Biochemist: The target is a carrier domain-containing protein from Frankiaceae: MGFRDVYEEAVIDAFVRSLADSGAVVTPASDFFLLGGTSVLGAQLVASLRQALPVKVTIRDLFRARSAGALADVLRARAVQP

The starting design is a 73-residue minibinder: PIEYSVEFLVKIGIKLKNGEELTEKEEEFVKNFDPEELLFTAIYAYKETKNPKYKEKLAEFIIMLLRKIRAQQ

Here is the predicted structure of the unmutated complex.
């Protein structure tokens, strides 16, 4: 059992919900699109993250990051305000 | 599957063009995205689908979104 924060938990949960029909096992390294994610599913995932997290989340962030861990890293960095 | 998610977006595009009411789920989706984000999603959905009818409707939606973006600039 590794350390996990609110950002990684939220993103993995969103991946799992978005990809529920596939039966895929989601880890921080899992690529959303290789597991069967689509642009519309990705957009819906982003919308859910915007509701759950107090940081800016964009569709482009998901496409660039692809994995749950990488996306969580981007969002966590944004939570730090100057 | 891909085609279910594409159909969702196609229906939204048709309803927005016709001034039809969106369902609660559709409205929730649209309110979270500006036209540029919808355009990005629609372009990728166009590439993802193998259904030529969905491609045609997505192309129409893309054109509508481009017009909205241009009008906001």
């Amino acid at each position: 059992m590794g350390f996990r924060d609110v950002y990684e938990e939220a993103v993995i949960d969103a991946f799992v919900r978005s990809l529920a029909d596939s039966g895929a096992v989601v880890t921080p390294a899992s690529d959303f699109f290789l597991l069967g994610g689509t642009s519309v599913l990705g957009a819906q995932l982003v919308a859910s993250l915007r509701q759950a997290l107090p940081v800016k989340v964009t569709i482009r962030d998901l496409f660039r990051a692809r994995s749950a861990g990488a996306l969580a890293d981007v969002l966590r960095a944004r939570a730090v305000q100057p | 599957p891909i085609e279910y998610s594409v159909e969702f977006l196609v229906k939204i595009g048709i309803k927005l063009k016709n001034g039809e009411e969106l369902t609660e789920k559709e409205e929730e989706f649209v309110k979270n995205f500006d036209p540029e984000e919808l355009l990005f999603t629609a372009i990728y959905a166009y590439k993802e689908t193998k259904n030529p009818k969905y491609k045609e409707k997505l192309a129409e939606f893309i054109i509508m979104l481009l017009r909205k973006i241009r009008a906001q600039q």

Where do they meet?

Structural biologist: The site runs from target loop residue Thr38 along a helical stretch, Ser39 to Arg50, and includes helical Ile59, Arg60 and Phe63. The binder covers it with three helices and a loop. All structures and outcomes here are computed, not measured.

Biochemist: Binder Leu9, in helix 1, rests against target Val40. What does Leu9→Tyr do?

Structural biologist: The mutant ranks far worse than the starting design, which remains the template, our best design so far. No reliable bound arrangement emerges. A bulky, polar-tipped ring probably fits poorly beside Val40.

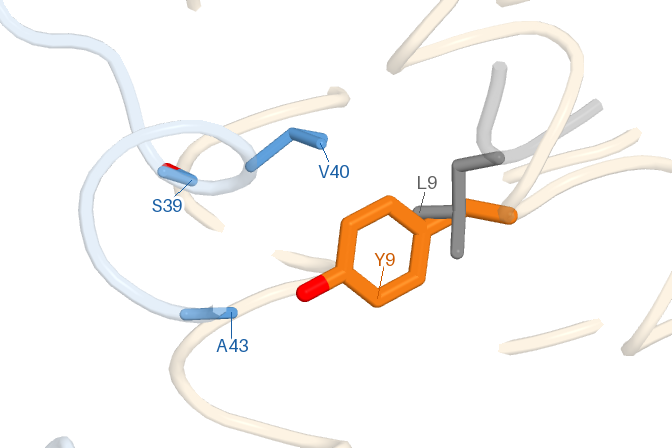
Binder edit Leu9→Tyr, with the old side chain gray, the new one orange, and target Ser39, Val40 and Ala43 blue. Dashes in these pictures mark polar contacts in a single prediction; the discussion ignores those that don't recur across predictions.

Biochemist: In helix 3, binder Phe40 lies against target Ile59, Arg60 and Phe63. What about Phe40→Met?

Structural biologist: It ranks worse. Methionine reaches the same residues, but a flexible chain may cover this largely hydrophobic patch less well than a rigid ring.

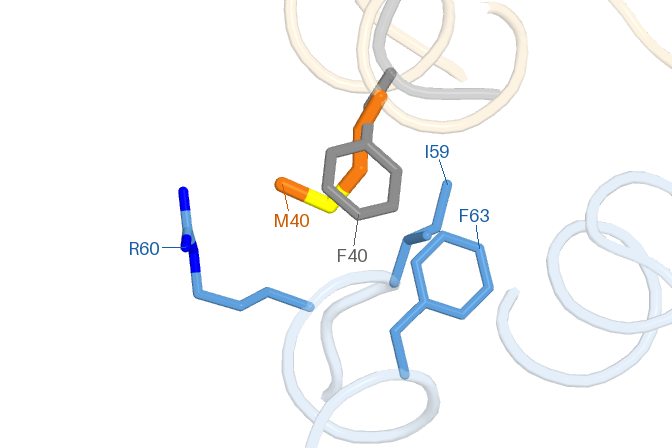
Phe40→Met beside target Ile59, Arg60 and Phe63.

Biochemist: Binder Ser5, in helix 1, hydrogen-bonds to target Thr38 and touches Val40 and Leu41. How does Ser5→Glu fare?

Structural biologist: The modelled interface deteriorates sharply. Glutamate keeps the packing but loses the hydrogen bond, and its charge is probably unwelcome beside those nonpolar side chains.

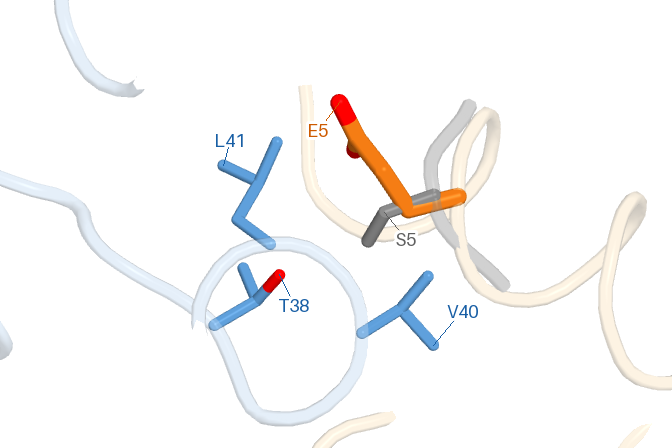
Ser5→Glu with target Thr38, Val40 and Leu41.

Biochemist: Binder Glu37, in helix 3, forms a salt bridge with target Arg50. What happens with Glu37→Trp?

Structural biologist: That is predicted to destabilize the complex greatly, and the binder's placement becomes uncertain. Tryptophan cannot supply the charge, and its bulk may crowd the site.

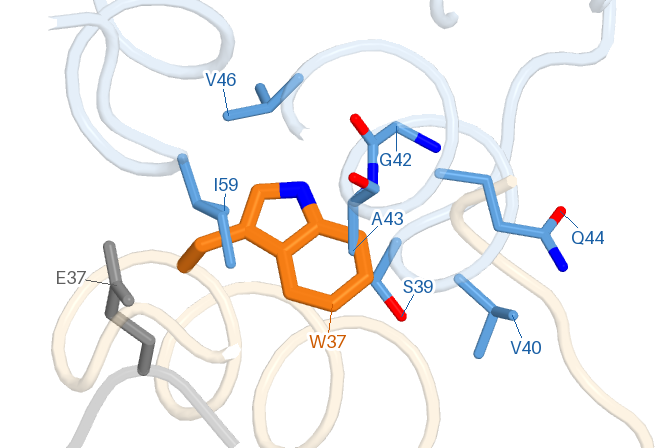
Glu37→Trp laid onto the template's pose, near target Ala43, Val46 and Ile59.

Biochemist: And Glu37→Tyr, replacing the same partner of target Arg50?

Structural biologist: It also ranks far worse, with no dependable pose. Tyrosine's hydroxyl can form hydrogen bonds, but a neutral ring seems a poor substitute for the carboxylate.

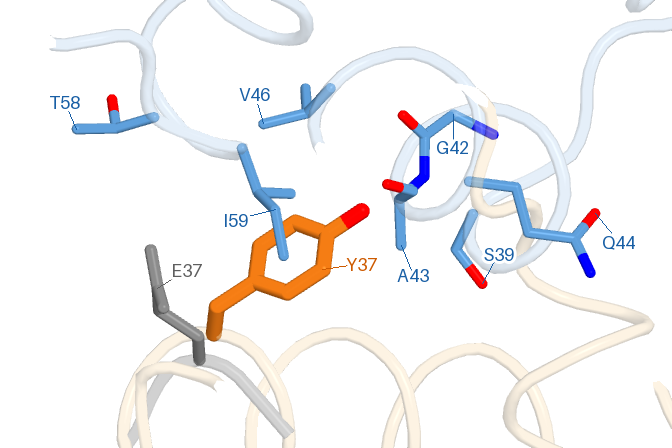
Glu37→Tyr laid onto the template's pose, near target Ala43, Val46 and Ile59.

Biochemist: Glu37→Asp shortens the side chain that reaches target Arg50. What follows?

Structural biologist: The modelled interface deteriorates severely. Yet aspartate forms salt bridges with target Arg50 and Arg60, while binder Phe8 gains contact with target Gln44, and binder Phe33 with target Val46. These contacts don't explain the result. Glutamate's reach may matter as well as its charge.

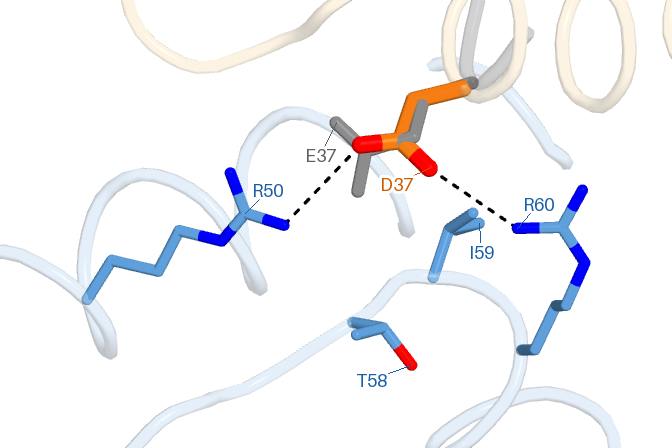
Glu37→Asp with target Arg50, Thr58, Ile59 and Arg60.

Biochemist: Back at the binder ring covering target Ile59, Arg60 and Phe63, what does Phe40→Val give?

Structural biologist: A mutant that ranks far worse and cannot be placed with confidence. Valine is hydrophobic but probably too short to span a patch that methionine still reaches.

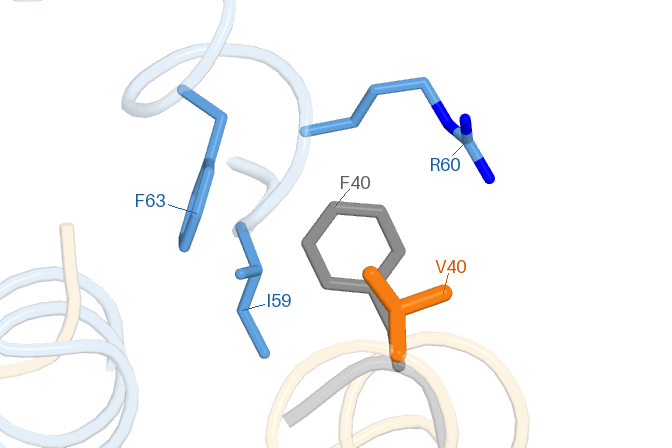
Phe40→Val laid onto the template's pose, beside target Ile59, Arg60 and Phe63.

Biochemist: Binder Tyr44, in helix 3, leans on target Phe63. How about Tyr44→His?

Structural biologist: This ranks better and becomes the template. Histidine still touches Phe63, so the contacts offer no clear explanation. Perhaps the smaller ring is easier to accommodate while preserving aromatic packing.

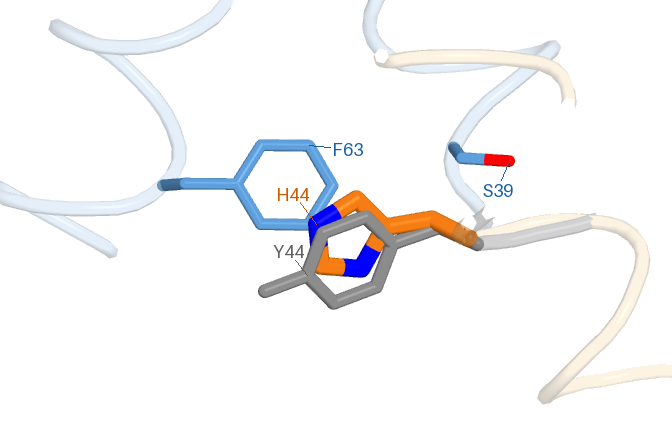
Tyr44→His with target Ser39 and Phe63.

Biochemist: With His44 carried forward, what about Ser5→Asp, at the serine that bonds to target Thr38 and touches Val40 and Leu41?

Structural biologist: It is predicted to destabilize the complex severely. The binder adopts a different pose, in which Asp5 has no consistent contact with the target. As with glutamate, a negative charge seems ill suited to this spot.

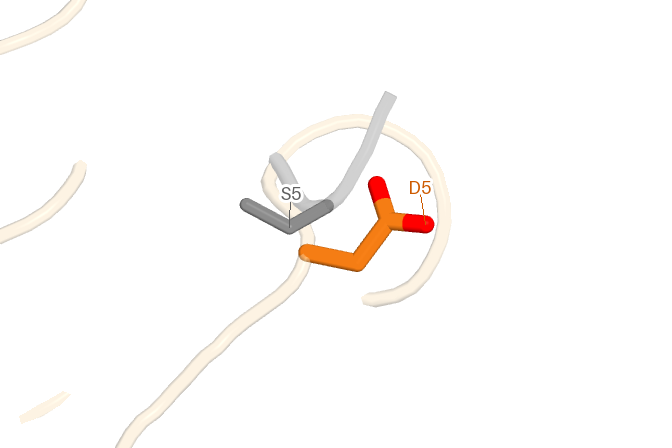
Ser5→Asp with the template laid onto the new pose, and no target residue close enough to draw.

Biochemist: Binder Thr41, in helix 3, sits against target Ser39 and Val40, with a backbone hydrogen bond to Ser39. What does Thr41→Val do?

Structural biologist: The modelled interface improves, and Val41 joins His44 in the template. Valine keeps those contacts. Binder Phe8 and Phe29 now also touch target Val40, while binder Phe33 loses target Ala47 and Arg50. Swapping a hydroxyl for a methyl preserves the branched shape and probably suits the hydrophobic cluster around Val40.

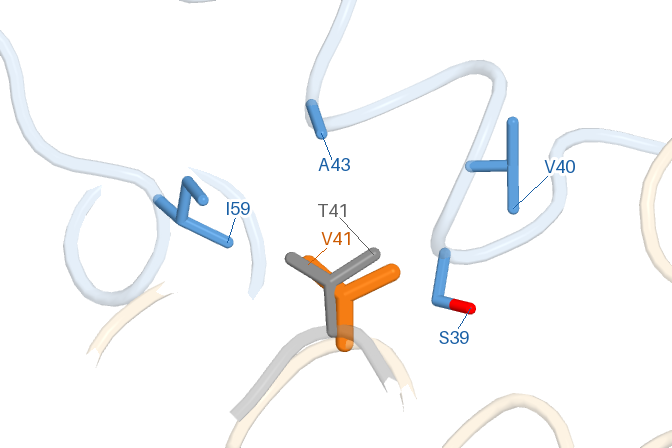
Thr41→Val among target Ser39, Val40, Ala43 and Ile59.

Biochemist: And Val41→Ala, changing that valine against target Ser39 and Val40?

Structural biologist: It ranks far worse than the new template and yields no trustworthy pose. Alanine has the same backbone to offer a hydrogen bond, so lost side-chain packing is the likely cause.

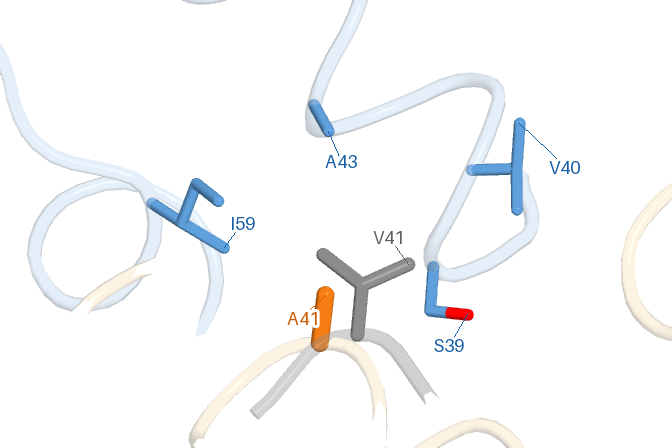
Val41→Ala among target Ser39, Val40, Ala43 and Ile59.

Biochemist: Binder Glu48, in helix 3, touches target Thr38 and Ser39, hydrogen-bonding to both the backbone and side chain of Ser39. What comes of Glu48→His?

Structural biologist: The modelled interface deteriorates greatly. His48 makes no lasting target contact, and binder Ala45 loses its backbone hydrogen bond to target Ser39, although binder His44 now touches that serine. A carboxylate can accept several hydrogen bonds at once, an arrangement histidine probably cannot reproduce.

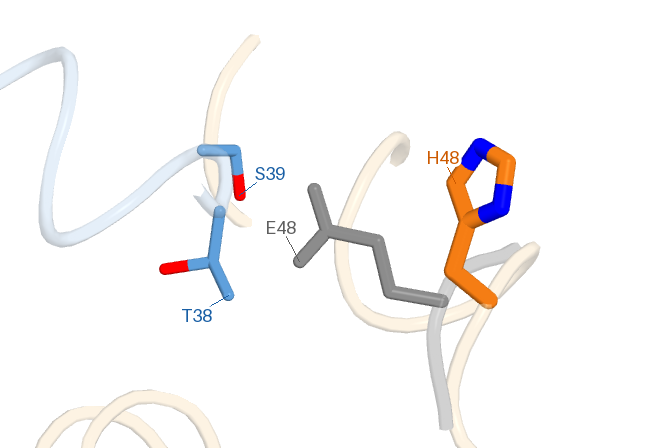
Glu48→His beside target Thr38 and Ser39.

Biochemist: What about Leu9→Val, at the binder leucine resting on target Val40?

Structural biologist: That mutant ranks far worse. Valine still touches Val40, but binder Phe8 no longer does. Target Thr38 also loses its contact with binder Ile2 and its hydrogen bond with binder Ser5. Given the tyrosine result too, leucine's size and shape seem to seat helix 1.

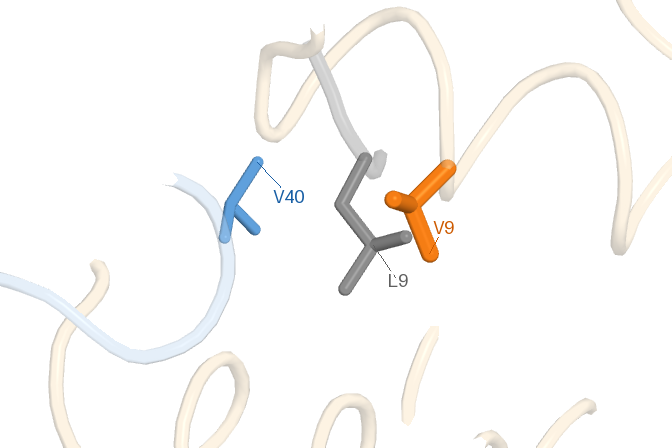
Leu9→Val beside target Val40.

Biochemist: Glu48→Trp replaces the glutamate that touches target Thr38 and bonds to Ser39. How does it compare?

Structural biologist: It ranks worse than the template. Tryptophan lies against Thr38 but makes no hydrogen bonds to Ser39. Binder Ile2 picks up target Gly36 and binder Ser5 picks up target Leu41, while binder Phe8 loses target Val40. The packing may partly offset the missing bonds, which could explain a smaller setback than with histidine.

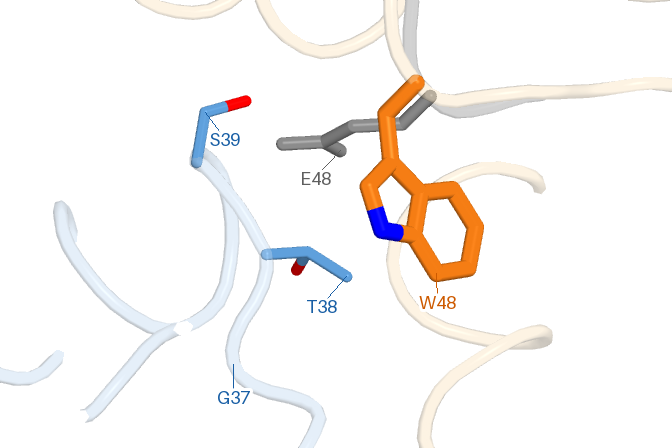
Glu48→Trp with target Gly37, Thr38 and Ser39.

Biochemist: Binder Ala45, in helix 3, has a backbone hydrogen bond to target Ser39. What does Ala45→Asn do?

Structural biologist: The edit is predicted to destabilize the complex strongly, leaving no convincing bound arrangement. The helix probably approaches Ser39 too closely here to admit a larger, polar side chain.

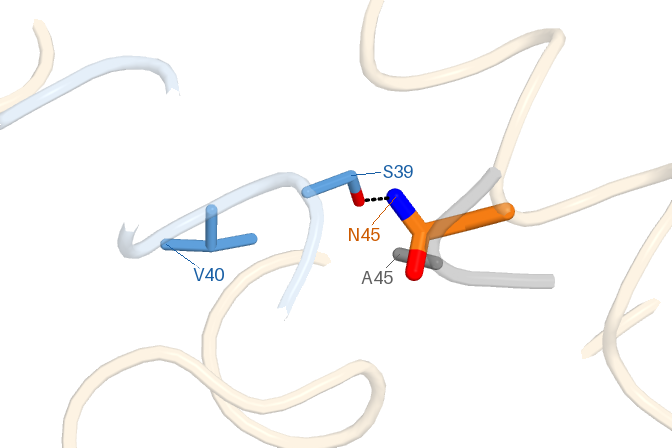
Ala45→Asn near target Ser39 and Val40.

Biochemist: And Phe40→Ile, at the binder position facing target Ile59, Arg60 and Phe63?

Structural biologist: The modelled interface deteriorates. Isoleucine keeps Arg60 and Phe63 but loses Ile59, which binder Glu37 now touches. Taken with methionine and valine, this suggests that hydrophobic bulk helps and that the broad ring fits best.

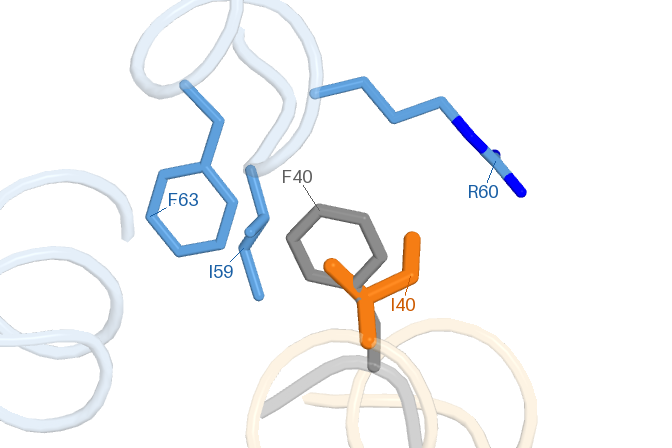
Phe40→Ile beside target Ile59, Arg60 and Phe63.

Biochemist: Which design comes out best overall?

Structural biologist: The one carrying Thr41→Val/Tyr44→His. It ranks far better than the start, and its interface is predicted with confidence. Its sequence is: PIEYSVEFLVKIGIKLKNGEELTEKEEEFVKNFDPEELLFVAIHAYKETKNPKYKEKLAEFIIMLLRKIRAQQ

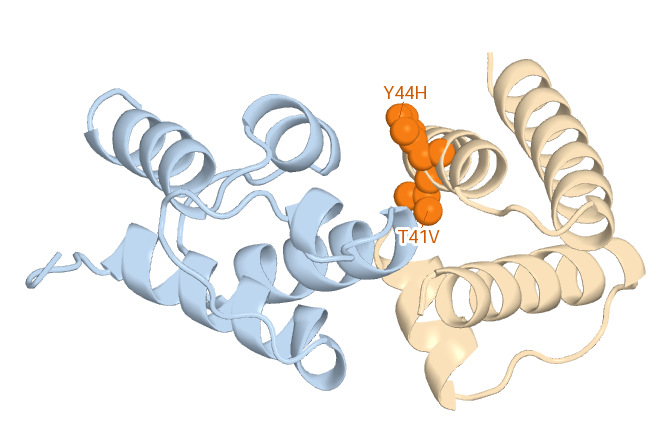
The final complex, with the target pale blue, the binder pale orange, and the side chains from Thr41→Val/Tyr44→His as orange spheres.

Biochemist: So what does this target want from a binder?

Structural biologist: The predictions favor closely fitted hydrophobic packing. Binder Leu9 and Val41, joined by Phe8 and Phe29, surround target Val40, with valine preferred over threonine at position 41. Binder Phe40 spans target Ile59, Arg60 and Phe63, and histidine is preferred over tyrosine at neighboring binder position 44. Binder Ile2, Asn32 and Phe33 also make contact, though they, like Phe8 and Phe29, are untested by edits.

They also favor specific polar partners: binder Ser5 for target Thr38, binder Glu37 for target Arg50, and binder Glu48 and a small Ala45 for target Ser39. On the binder, they argue against acids at position 5, tyrosine or valine at 9, smaller side chains at 40 or 41, asparagine at 45, and rings in place of either glutamate. Even aspartate at 37 is disfavored, so keeping a charge or adding contacts does not guarantee a better modelled interface.